# Mutating a minibinder against thioredoxin from Micrococcales

Target thioredoxin: MTAKATTSATFEQDVLQADGPVLVDFWAEWCGPCRMVSPVLDEIAAENPDKITVLKLNVDENPDLAMKYQITSIPAMKVFDKGEVKTSIIGAKPKFALEQDLADYLK

Starting binder: ESFEERIRRIERFMREARERGKPILGLIFALNVLMDAAPNREARRAVRRKARELLEYARNEPVARRYLRRLLRR

The predicted pose of the binder on its target:
Amino acid sequence: MTAKATTSATFEQDVLQADGPVLVDFWAEWCGPCRMVSPVLDEIAAENPDKITVLKLNVDENPDLAMKYQITSIPAMKVFDKGEVKTSIIGAKPKFALEQDLADYLK
Amino acid sequence: ESFEERIRRIERFMREARERGKPILGLIFALNVLMDAAPNREARRAVRRKARELLEYARNEPVARRYLRRLLRR
Repeated sequence: MTAKATTSATFEQDVLQADGPVLVDFWAEWCGPCRMVSPVLDEIAAENPDKITVLKLNVDENPDLAMKYQITSIPAMKVFDKGEVKTSIIGAKPKFALEQDLADYLK
Repeated sequence: ESFEERIRRIERFMREARERGKPILGLIFALNVLMDAAPNREARRAVRRKARELLEYARNEPVARRYLRRLLRR
């Protein structure tokens, strides 16, 4: 199952006003490592459906949000909870490392 | 994959983006990663040259231009 996209138009509703933690995956077409990380994040979300939501944000289509959240390299992942960034993960990682980074949410 | 091979791959993506009229913020982020990984001054200058090429392309992309100017100061 592929994670849903979020955009500048929907971000407030999808992310900032969400009822639980949301991991936003910042990606771009020209980023090979982004394509390797995305299915791993989809797996984690599918295995933890009541604990964390994963959404994808294309930085080329949403440059204003990339700038607002100070993205300077991708892949980048930010976990939002209660309208605030709680966790930032930078760079491609294997599933076990991402699960360790997300452990507080996956309990 | 060598630093030179990574630069050449970015060059290919830059050409493809120009041909398709696609935005290039993701490529700028890839150049930031290369700047972080640059082993010497010549490598950093090579990254700056690509950033200058992208700056010419990104005339109507104000966010991209801001990131490129920042990269060029590294």

All structures and binding outcomes here were predicted by computation, and none was measured experimentally.

## Candidate 1: F13L

F13, in the binder's first helix, packed against target W30. Its replacement was predicted to impair binding, so the starting design was kept. Leucine still reached W30, but probably covered the broad indole ring less well than an aromatic side chain did.

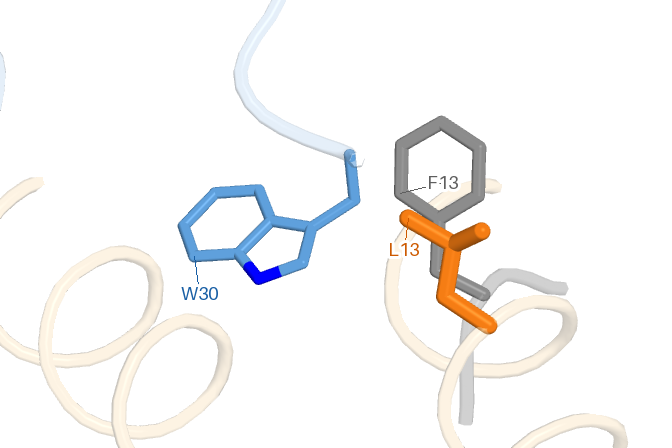
F13L beside target W30, with the old side chain gray, the new one orange and the target blue. In every panel, a dashed line is a polar contact in that particular model; only those that persist from model to model count as bonds in the text.

## Candidate 2: A17V + K22Y

Binder A17, in helix 1, grazed target W30, while K22 in the following loop lay against it. The candidate ranked far lower and had no reliable binding pose. Both replacements were bulkier and may have crowded the tryptophan.

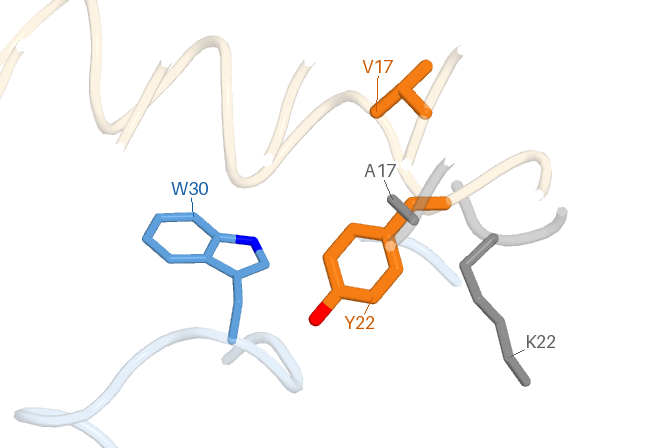
K22Y and A17V near target W30.

## Candidate 3: P23D + N32G

The binder's loop residue P23 rested on target D60, and N32 in helix 2 hydrogen-bonded to the backbone of target T72. A large predicted loss followed, with no dependable pose. Aspartate could have repelled D60, while glycine lacked the hydrogen-bonding amide and may have loosened the helix.

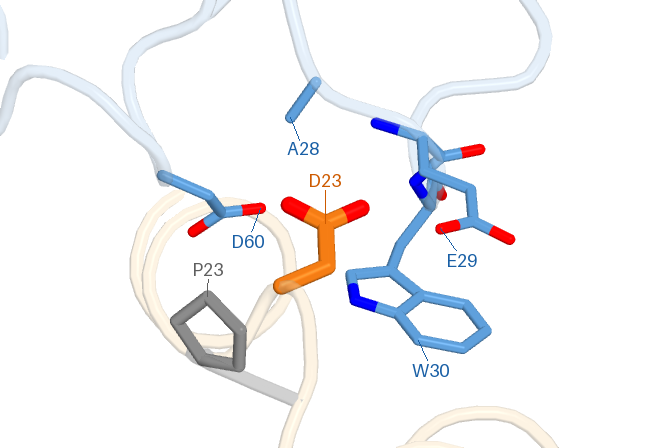
P23D overlaid on the earlier pose, with target A28, E29, W30 and D60.

## Candidate 4: L27I + V63I

Binder L27, in helix 2, contacted target W30; V63, in helix 4, contacted target P63 and M67. The pair was predicted to improve binding and was carried forward. I27 stayed on W30, and I63 reached target D64 in addition to P63 and M67. The extra carbon at 63 may have filled out the packing, though neither mutation was tested alone.

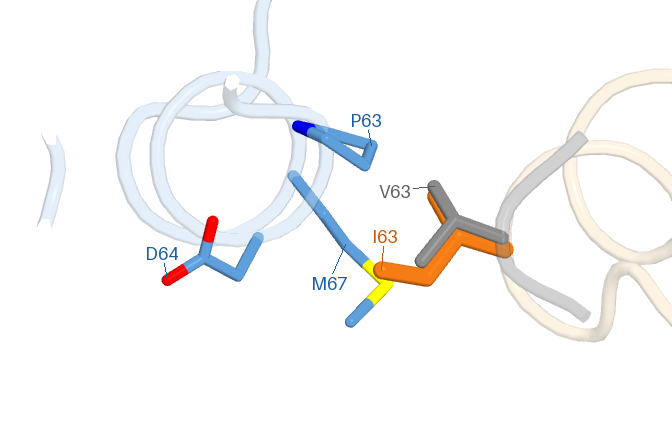
V63I with target P63, D64 and M67.

## Candidate 5: K22V + P23F

In the binder's loop, K22 now only brushed target W30, and P23 sat against target D60. Changing both was predicted to be strongly deleterious. The complex could not be modelled with confidence, perhaps because the loop needed proline's constraint or had no room for a phenyl ring.

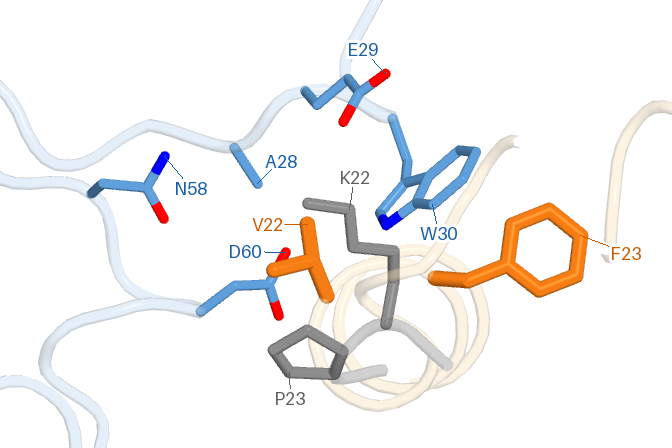
P23F and K22V overlaid on the earlier pose, with target A28, E29, W30, N58 and D60.

## Candidate 6: I27V + V33I

Within binder helix 2, I27 packed against target W30 and V33 lightly touched target S73. The changes were expected to reduce affinity sharply, and no trustworthy pose emerged. Although chemically conservative, they may have opened a gap at W30 or added crowding near S73.

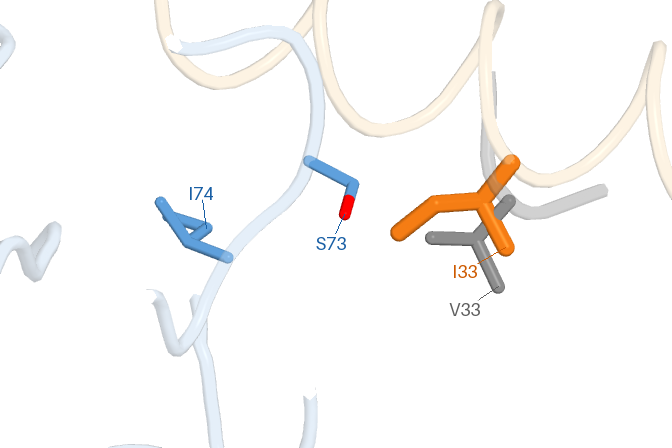
V33I with target S73 and I74.

## Candidate 7: F13Q + V33A

Binder F13 lay on target W30, and V33 made marginal contact with target S73. This combination ranked much lower. Q13 still met W30 and binder A30 gained contact with it, but A33 had no lasting target contact. Binder E16 and A17 left W30, and R20 lost its salt bridge to target E29. Helix 1 may have shifted without its aromatic anchor, although V33A could have contributed.

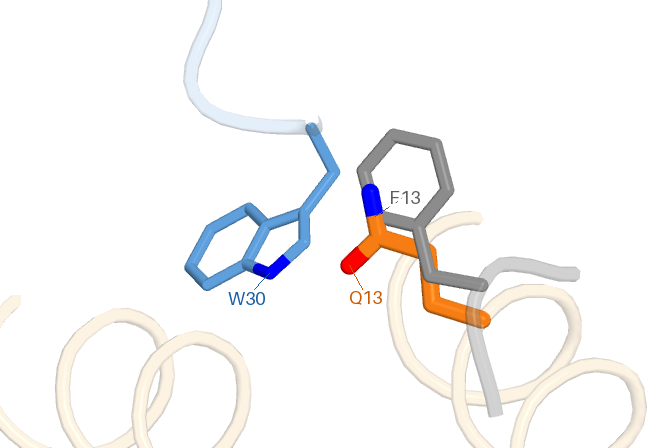
F13Q beside target W30.

## Candidate 8: A37S + A64S

Neither binder A37, in helix 2, nor A64, in helix 4, touched the target consistently. The result was a predicted gain, and the candidate became the best design so far. The serines formed no persistent target contacts either, so the interface did not explain the change.

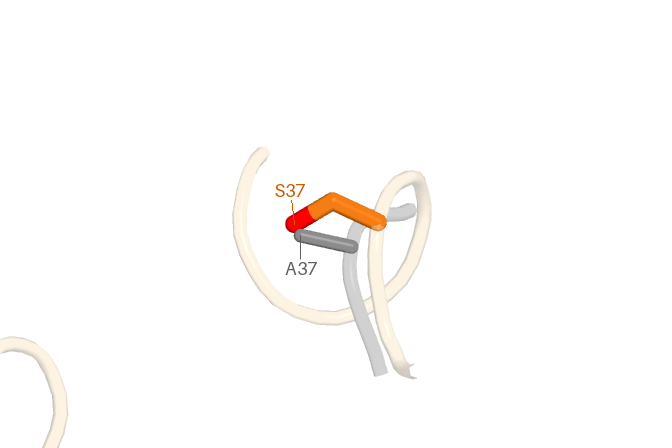
A37S, with no target residue near enough to be drawn.

## Candidate 9: A17Y

In the best design so far, the methyl group of binder A17 packed against target W30. Tyrosine was predicted to impair binding severely and gave no reliable pose. Together with the earlier candidate containing A17V, this suggested that only a small side chain fitted here.

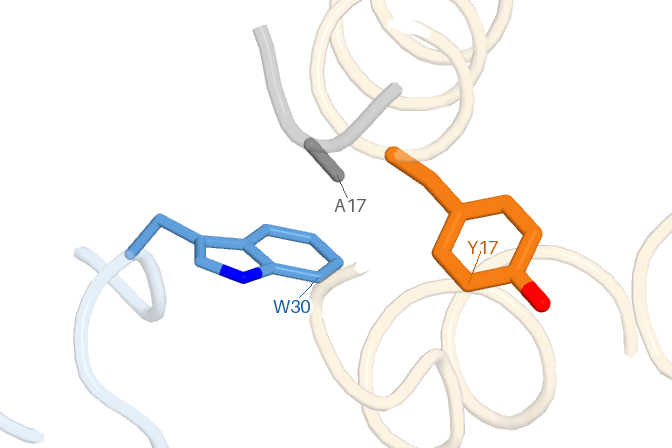
A17Y beside target W30.

## Candidate 10: L25F + N32H

Binder L25, in helix 2, packed against target V59 and P63, with its backbone hydrogen-bonded to target D60. Binder N32 bonded to the backbone of target T72. The pair brought a large predicted loss. F25 kept leucine's interactions and added packing on target D60 and A66, but H32 made no stable contact, and binder Y67 lost touch with T72. Wider contact at one site apparently did not offset the losses at another.

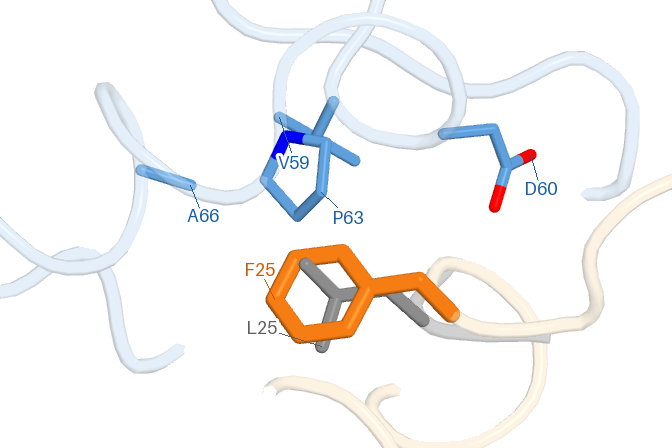
L25F with target V59, D60, P63 and A66.

## Candidate 11: R20E + F29G

Binder R20, in helix 1, formed a salt bridge with target E29. Binder F29, in helix 2, spanned target V59, A66 and I71 through I74. The candidate ranked far lower, and its pose was uncertain. Reversing the charge probably turned attraction into repulsion, while glycine removed a broad hydrophobic anchor; either could have sufficed.

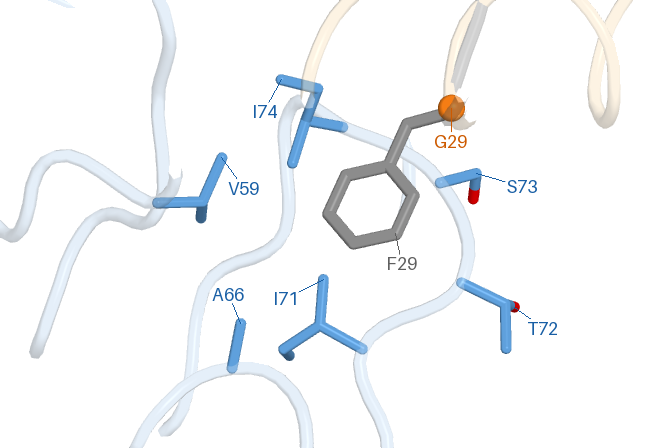
F29G overlaid on the earlier pose, with target V59, A66, I71, T72, S73 and I74.

## Candidate 12: I24V

I24, in the binder's loop just before helix 2, made only glancing contact with target D60. Valine was predicted to be beneficial and joined the best design so far. Its contact with D60 was equally faint, leaving the gain unexplained by the interface.

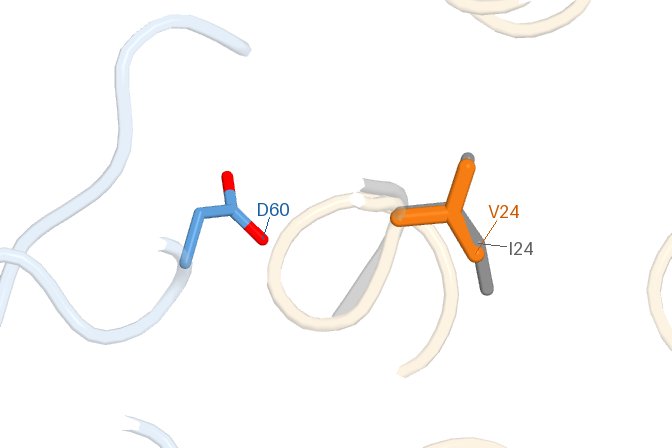
I24V near target D60.

## Candidate 13: F13I + N32H

Binder F13 covered target W30, and N32 hydrogen-bonded to the target backbone at T72. The substitutions were expected to reduce affinity greatly. I13 retained contact with W30, but H32 merely grazed T72. Binder E16 no longer lay near the like-charged target E29, yet any relief was apparently outweighed by losing the aromatic ring, the hydrogen bond, or both.

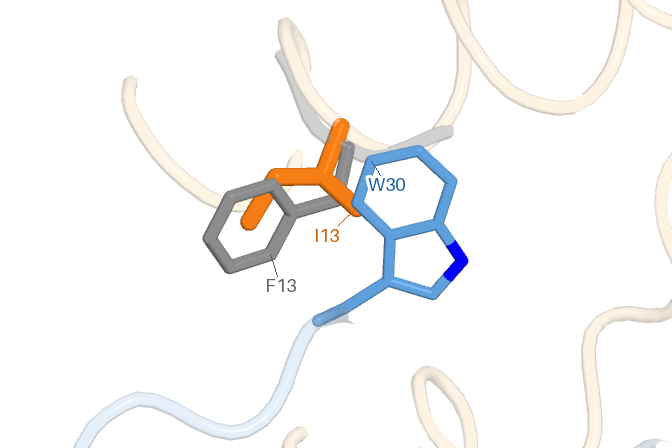
F13I beside target W30.

## Candidate 14: R20K + L25F

Binder R20 paired with target E29, while L25 lay on target V59 and P63 and bonded through its backbone to D60. Together the mutations were predicted to be highly deleterious.

K20 made no sustained contact, and binder K22 took over the salt bridge. F25 kept leucine's interactions and reached target A66. At target W30, the binder gained a G26 backbone hydrogen bond and F29 packing, but lost E16 and I27 contacts. Binder N32 also lost its bond to target T72. The larger ring may have displaced helix 2, or lysine may have held helix 1 less well.

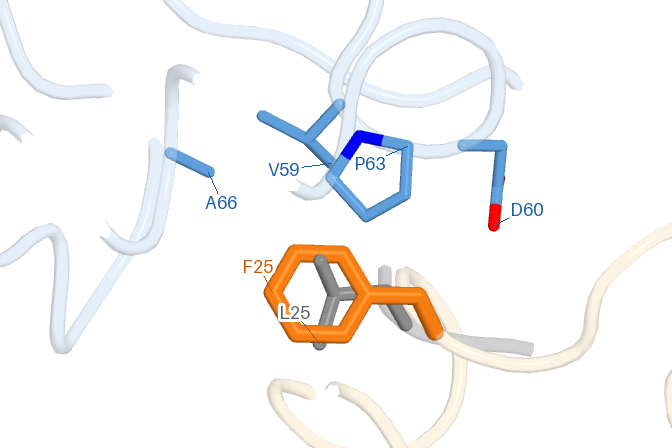
L25F among target V59, D60, P63 and A66.

## Candidate 15: G26K + N32W

In binder helix 2, the backbone of G26 hydrogen-bonded to target D60, and N32 bonded to the backbone of target T72. The predicted loss was large, with no credible pose. Despite its complementary charge, lysine may have blocked the close approach to D60, and tryptophan was probably too bulky to replace asparagine.

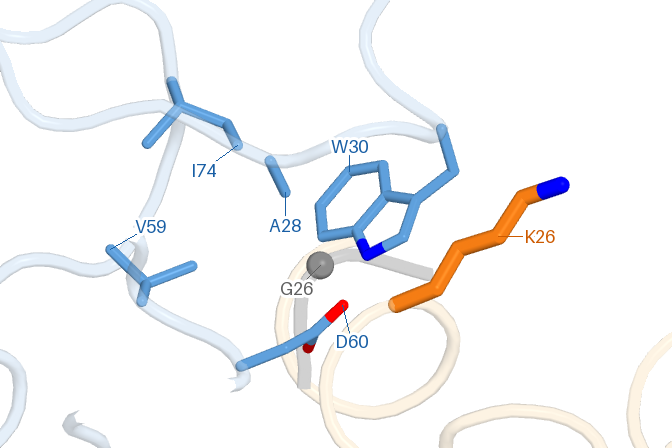
G26K with target A28, W30, V59, D60 and I74.

## Candidate 16: L25N

Binder L25 set its side chain against target V59 and P63 and its backbone against D60. With asparagine, the candidate ranked much lower and could not be placed confidently. The backbone could in principle still have bonded, so the likely cost was putting a polar amide on a nonpolar patch.

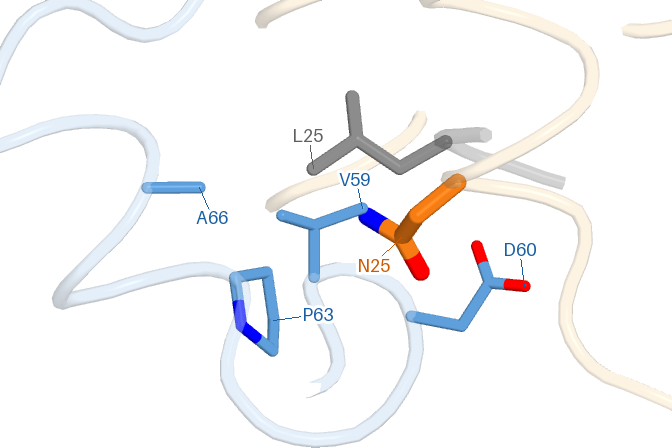
L25N with target V59, D60, P63 and A66.

## Candidate 17: R20K + L25Y

Binder R20 supplied the salt bridge to target E29, and L25 contacted target V59, D60 and P63. The pair was predicted to impair binding markedly, leaving no dependable pose. As in candidate 14, an aromatic ring may have been too large at 25, or lysine a poor substitute for arginine's multidentate guanidinium group.

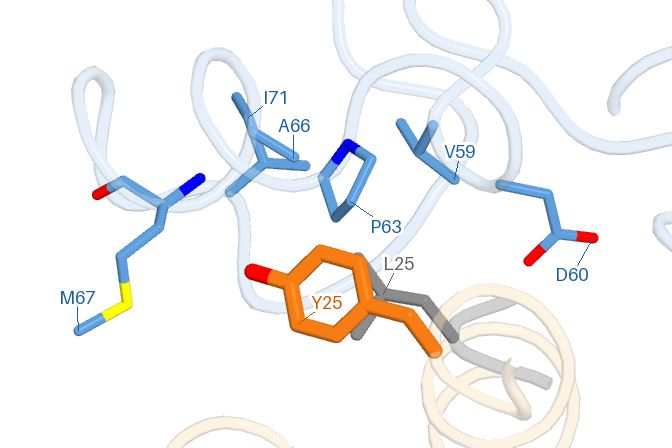
L25Y with target V59, D60, P63, A66, M67 and I71.

## Candidate 18: I63S + Y67F

In binder helix 4, I63 packed against target P63, D64 and M67. Binder Y67 contacted target M67, I71 and T72 and hydrogen-bonded to the backbone of A66 and I71. The changes were expected to reduce affinity substantially. S63 only skimmed P63 and M67, and F67, lacking the hydroxyl, retained just M67. Binder F29 gained contact with target A66, and binder E16 moved away from target E29, but these shifts probably could not repay the lost packing and hydrogen bonds.

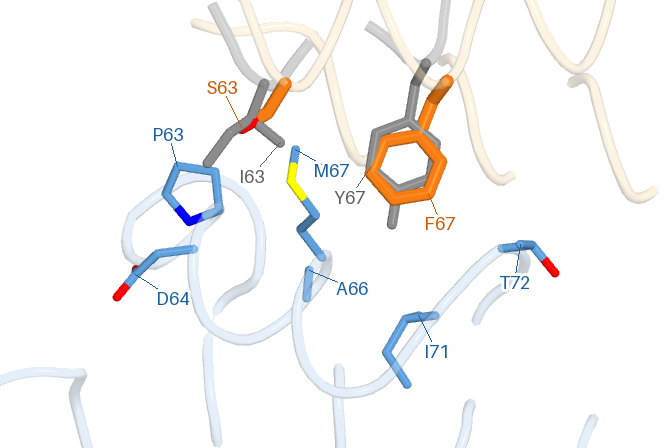
Y67F and I63S with target P63, D64, A66, M67, I71 and T72.

## The resulting design

Candidate 12 was the best overall, carrying I24V + L27I + A37S + V63I + A64S. It ranked far higher than the starting design, and its interface was predicted with confidence.

Final binder: ESFEERIRRIERFMREARERGKPVLGIIFALNVLMDSAPNREARRAVRRKARELLEYARNEPISRRYLRRLLRR

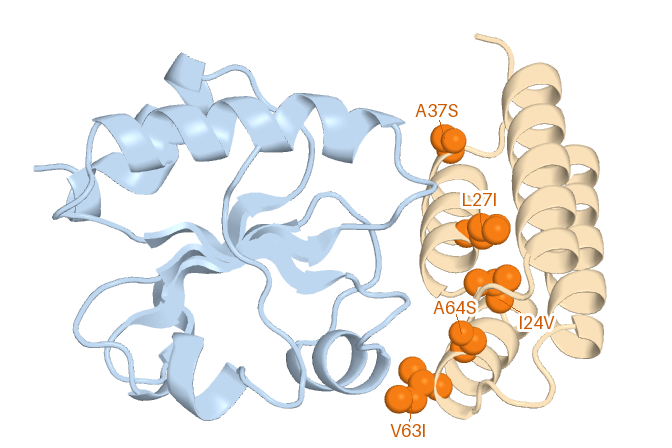
The final complex, with the target pale blue, the binder pale orange and the side chains changed from the start as orange spheres.

## What this target wants from a binder

The predictions favored a close fit around target W30, with an aromatic ring at binder position 13, a small residue at 17 and isoleucine at 27. Beside it, binder R20 supplied a positive partner for target E29.

At target D60, the favored binder kept P23 and the backbone hydrogen bonds from L25 and G26. Leucine suited the nonpolar patch at target V59 and P63, and binder F29 spread across V59 and I71 through I74. Binder I63 and R66 packed against target M67, while N32 and Y67 offered precisely placed polar groups to the target backbone at T72, A66 and I71.

The predictions argued most directly against bulk at binder position 17, polarity at 25 and removal of the ring at 13. On evidence from paired mutations only, they also disfavored aromatic residues at 25, replacement of R20, P23, G26, F29 or N32, and loss of the Y67 hydroxyl. Modest changes that preserved these interactions fared best in the models, though conservative chemistry or added contact alone did not ensure a predicted gain.